The target was mouse StAR-related lipid transfer protein 4 (Stard4).

Target sequence: ASISTKLQNTLIQYHSIKEDEWRVAKKVKDVTVWRKPSEEFNGYLYKAQGVMDDVVNNVIDHIRPGPWRLDWDRLMTSLDVLEHFEENCCVMRYTTAGQLLNIISPREFVDFSYTVGYEEGLLSCGVSVEWSETRPEFVRGYNHPCGWFCVPLKDSPSQSLLTGYIQTDLRGMIPQSAVDTAMASTLANFYSDLRKGLR

Starting nanobody, numbered sequentially: EVQLVESGGGLVQPGGSLRLSCAASGFTFSSWELIGWVRRAPGKGEELVAMISPSGGSISYADSVKGRFTISADISKNTAYLQMNSLRVEDTAVYYCARKSLTVDTGIKAFDYWGQGTLVTVSS

All structures and changes in binding described here were computed, not measured.

The first design carried S58Y in CDR2, where the binder's serine lay against target N58 and D61 and hydrogen-bonded to D61 and W68. It ranked worse than the starting nanobody, which remained the parent, the best design so far. The model could not place the variant with confidence; perhaps the ring was too large for this polar site.

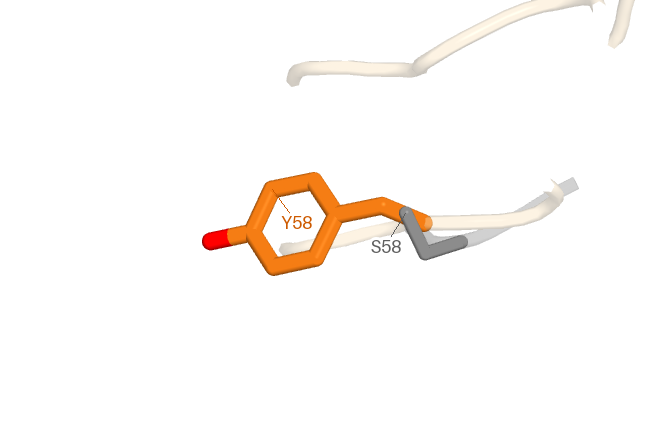
S58Y, with the old side chain (gray) overlaid on the new (orange) and no target residue (blue in close-ups) near enough to draw. In every panel, a dashed line is a polar contact in that particular model; the text follows the consensus of the predictions, so the two can differ.

I59T changed the next binder residue, which only grazed target N58 and W68. Computed binding went up sharply, and this design became the parent. Threonine was just as peripheral, although binder V104 now met target T77. The local contacts did not explain so large a gain.

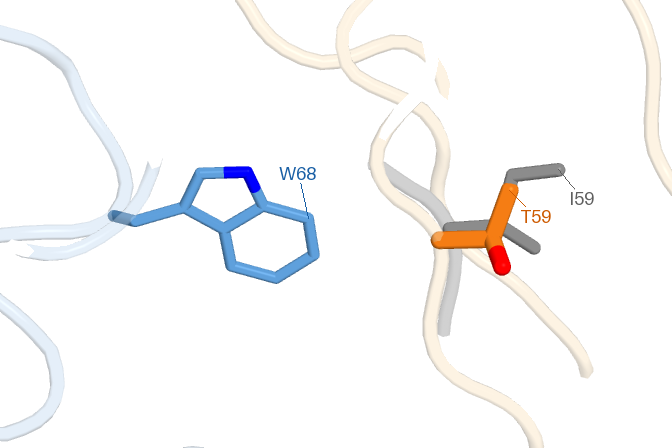
I59T beside target W68.

M51V shortened a CDR2 side chain that rested on target W68. The design ranked slightly worse and was set aside. Valine still reached W68, and binder S31 and S55 gained hydrogen bonds, but the contact between V104 and target T77 disappeared, which may have tipped the balance.

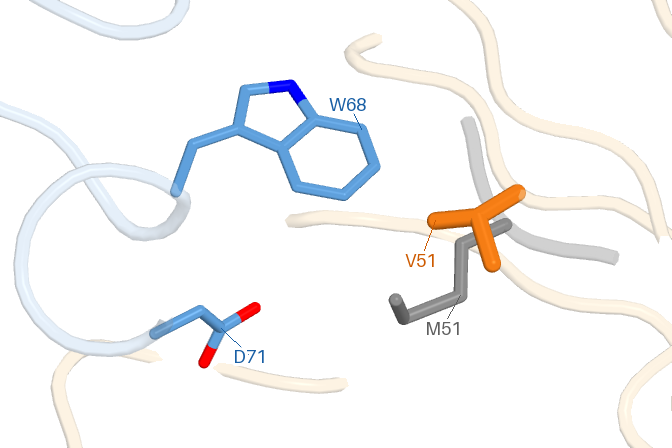
M51V with target W68 and D71.

M51R replaced the same methionine, next to target W68, with a long, positively charged residue. The modelled interaction got stronger, and the edit was kept. Arginine preserved the W68 contact and added a salt bridge to target D71, a likely advantage over both methionine and valine. Nearby, binder K100 engaged target P67, while binder S53 traded its hydrogen bond to D61 for packing against W68.

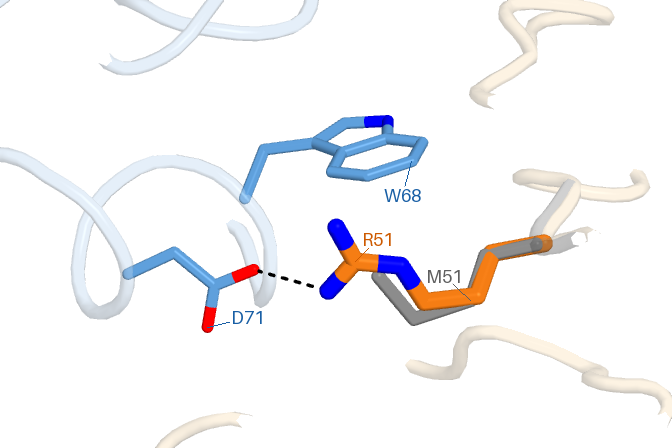
M51R with target W68 and D71.

In CDR1, L34H put a polar ring where the binder's leucine had leaned on target P67 and W68. Computed binding fell steeply, so leucine stayed. No reliable pose emerged, but histidine may have been a poor substitute against these largely nonpolar rings.

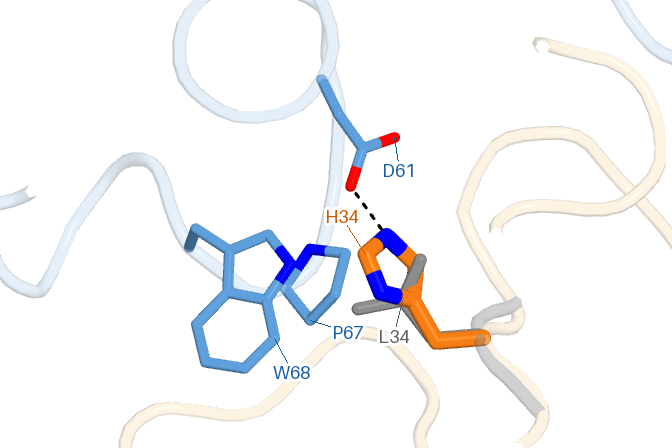
L34H, overlaid on the parent, with target D61, P67 and W68.

L34F offered target P67 and W68 a hydrophobic aromatic ring in place of that leucine. It ranked far worse than the parent and was dropped. The binding mode was again uncertain, and the result suggested that hydrophobicity alone was not enough.

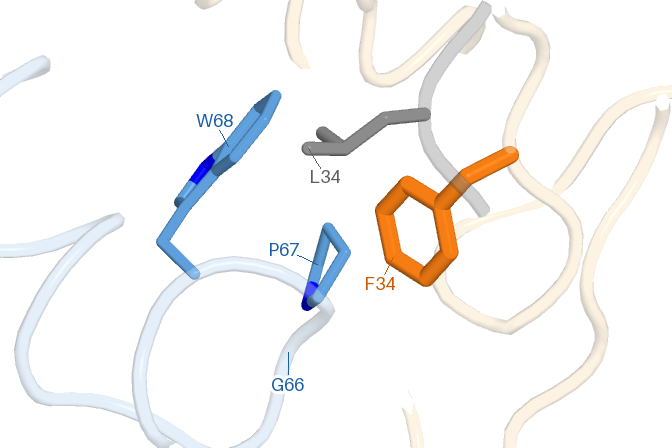
L34F with target G66, P67 and W68.

L34Y exchanged the leucine on target P67 and W68 for a ring bearing a hydroxyl. This edit was expected to enhance affinity and was carried forward. Tyrosine retained both contacts and extended to target D71, forming a hydrogen bond, while binder S58 moved a hydrogen bond from target W68 to N58. Since phenylalanine lacks only the hydroxyl, the bond to D71 probably made the ring worth accommodating; histidine may have been too short to form it.

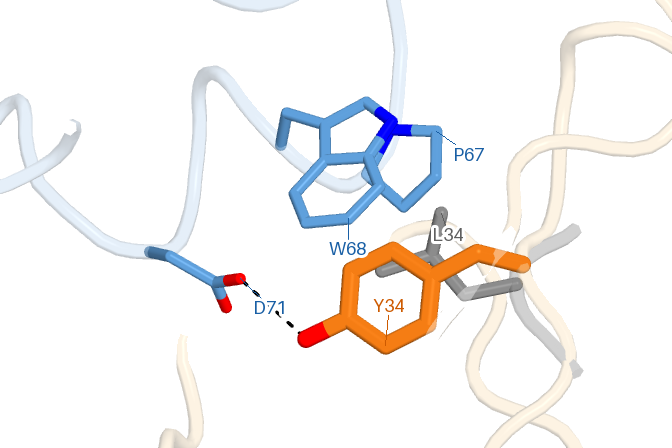
L34Y with target P67, W68 and D71.

W32F+K100Y altered two loops together. Binder W32 had covered target P65, V81, H84 and C90, while K100 in CDR3 had touched P67, hydrogen-bonded to its backbone and formed a salt bridge with D71. The modelled interaction became much weaker, and neither edit was retained. F32 kept the tryptophan's partners, but Y100 held only the packing against P67. The pose shifted, and binder Y34 lost its W68 contact and its bond to D71. Weakened pairing with D71 was a plausible cause, though the two edits' effects could not be separated.

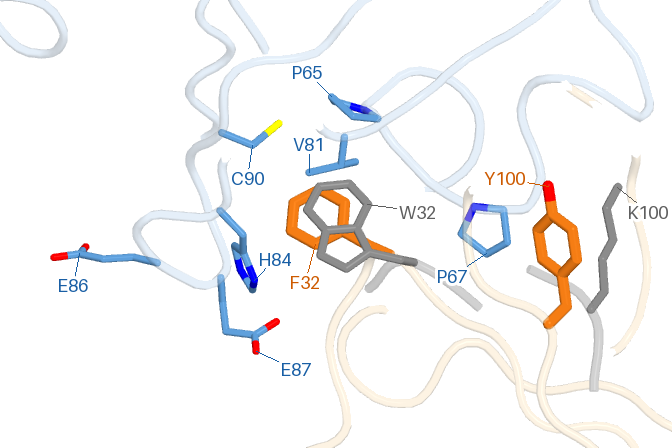
W32F+K100Y with target P65, P67, V81, H84, E86, E87 and C90.

S31V+S53F made two binder serines hydrophobic. S31 had hydrogen-bonded to target E87 through both backbone and side chain, and S53 had sat against target W68 and hydrogen-bonded to it. The pair was expected to hurt greatly, leaving the parent unchanged. The predicted complex was too uncertain to read. Lost hydroxyls or crowding by phenylalanine could have been responsible, but neither edit was tested alone.

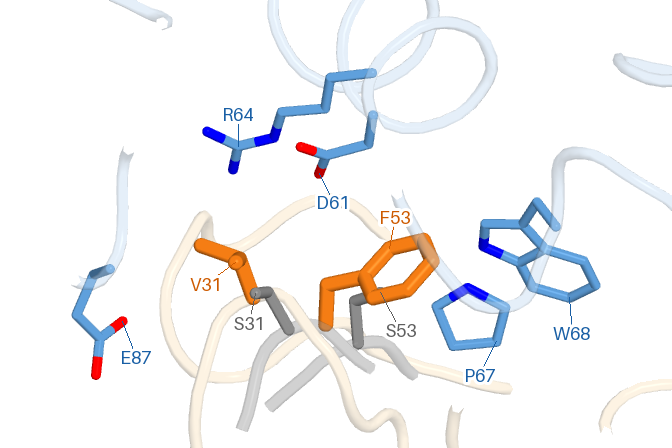
S31V+S53F with target D61, R64, P67, W68 and E87.

T106N swapped a CDR3 threonine lying against target D71 for an unbranched stem ending in an amide. Computed binding went down markedly, and threonine was kept. Asparagine contacted target L79 and D80 instead, while binder L102 and V104 parted from target L70 and T77, respectively. The loop appeared to have rearranged, at a cost that new hydrogen bonds elsewhere did not repay.

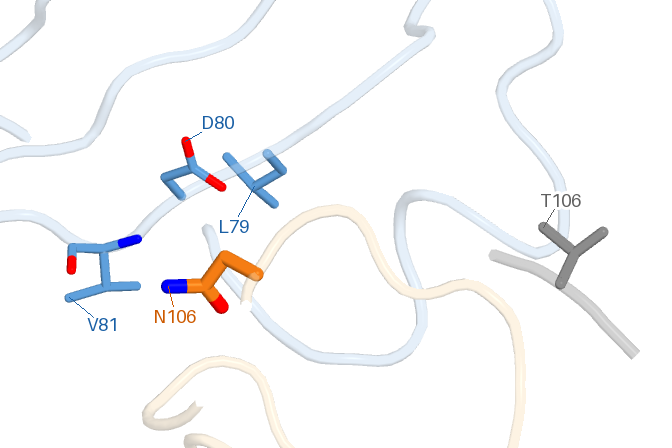
T106N, overlaid on the parent, with target L79, D80 and V81.

S58E placed an acid at the binder serine that now hydrogen-bonded to target N57, N58 and D61 and touched W68. The design ranked far worse and was discarded. It had no dependable pose. Repulsion from D61 may have contributed, although the earlier tyrosine result suggested that size also mattered.

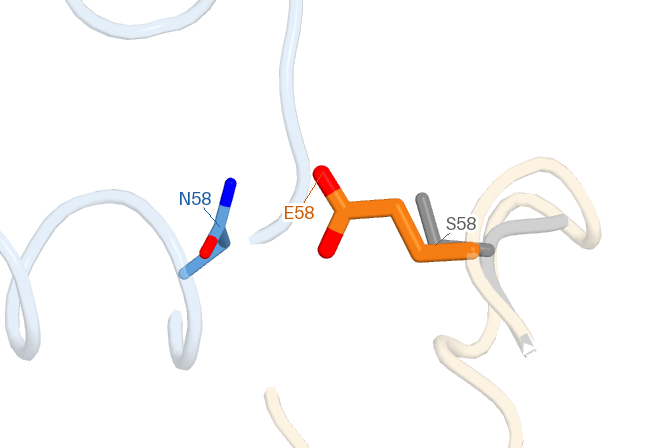
S58E, overlaid on the parent, with target N58.

S53Q lengthened the binder serine that packed and hydrogen-bonded against target W68, while keeping it polar. It was expected to reduce affinity substantially and was not adopted. The model did not settle on a convincing complex, possibly because the space beside W68 admitted only a small residue.

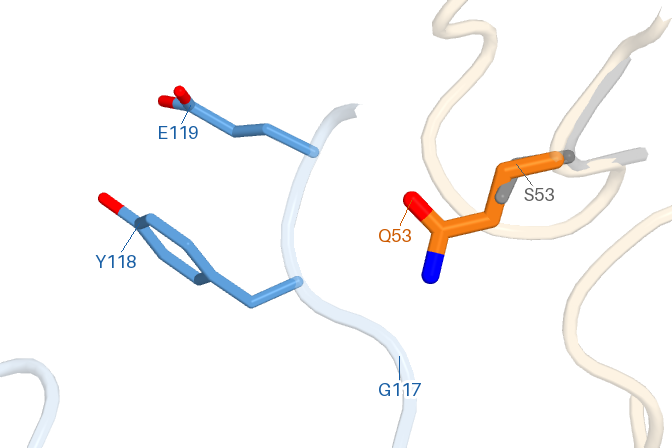
S53Q, overlaid on the parent, with target G117, Y118 and E119.

W32Y+E33I changed adjacent CDR1 residues: W32 lay across target P65, V81, H84 and C90, whereas E33 merely brushed P67. Computed binding went up, and both edits entered the parent. Y32 gave up P65, kept the other partners and hydrogen-bonded to H84, while I33 stayed at the margin. The new bond may have helped, but so might replacing the glutamate, and neither edit could be credited alone.

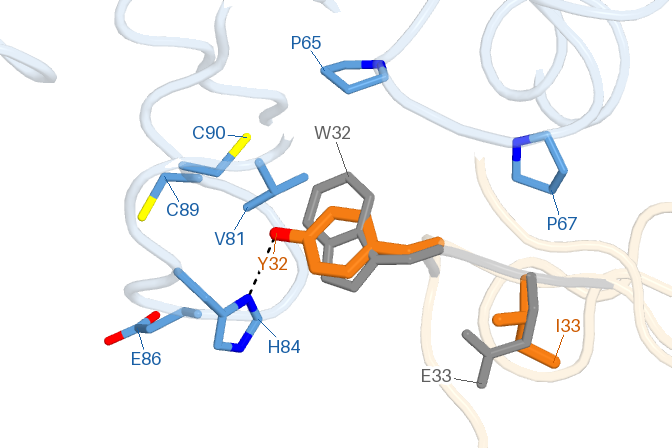
W32Y+E33I with target P65, P67, V81, H84, E86, C89 and C90.

Y34E substituted an acid for the binder tyrosine that spanned target P67, W68 and D71 and hydrogen-bonded to D71. The modelled interaction got far weaker, so tyrosine remained. No trustworthy pose was obtained; the edit probably sacrificed ring packing while bringing a negative charge toward the aspartate.

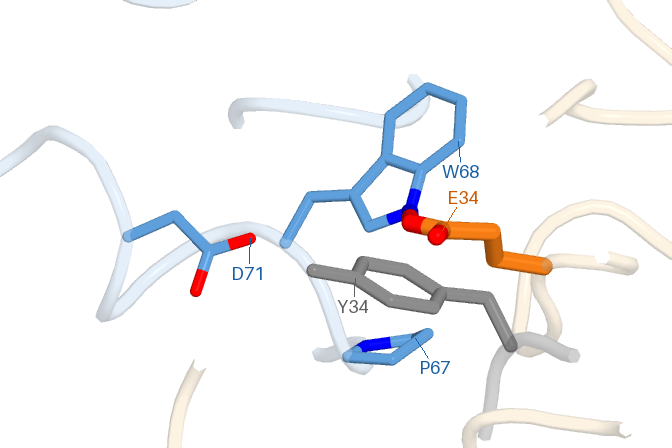
Y34E with target P67, W68 and D71.

The best design overall was W32Y+E33I+L34Y+M51R+I59T, which ranked far better than the start and had a confidently predicted interface.

Final sequence: EVQLVESGGGLVQPGGSLRLSCAASGFTFSSYIYIGWVRRAPGKGEELVARISPSGGSTSYADSVKGRFTISADISKNTAYLQMNSLRVEDTAVYYCARKSLTVDTGIKAFDYWGQGTLVTVSS

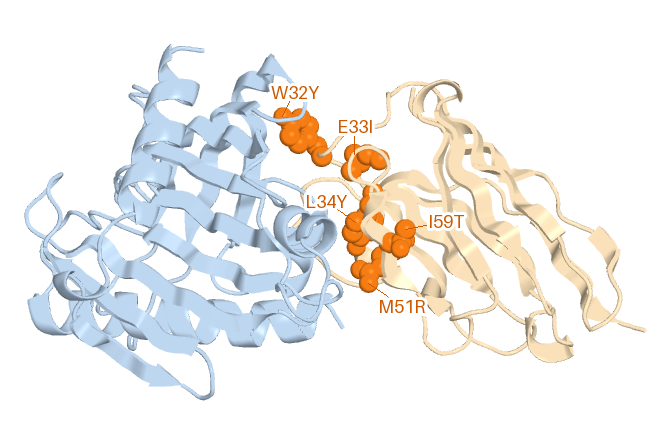
The final complex, with the target pale blue, the binder pale orange and side chains that differ from the start as orange spheres.

Taken together, the predictions favored a binder that covered target P67 and W68 while offering positive charges and a hydrogen-bond donor to D71. Binder Y34, R51 and K100 each combined such packing with a polar bond to that aspartate. Small polar residues suited the rest of the CDR2 contact, with S53 against target W68 and S58 bonded to N58 and D61. In CDR1, the favored design set an aromatic ring, Y32, on target V81, H84 and C90, and kept S31 bonded to E87. In CDR3, hydrophobic L102 and V104 covered target L70, L79 and T77, with T106 beside D71. Threonine was strongly preferred to isoleucine at binder position 59 despite making little direct contact.

The predictions disfavored larger side chains at binder positions 53 and 58, acids facing target D61 or D71, histidine or phenylalanine at binder position 34, and asparagine at 106. Replacing S31 or K100 also looked unfavorable, though each was changed only alongside another edit.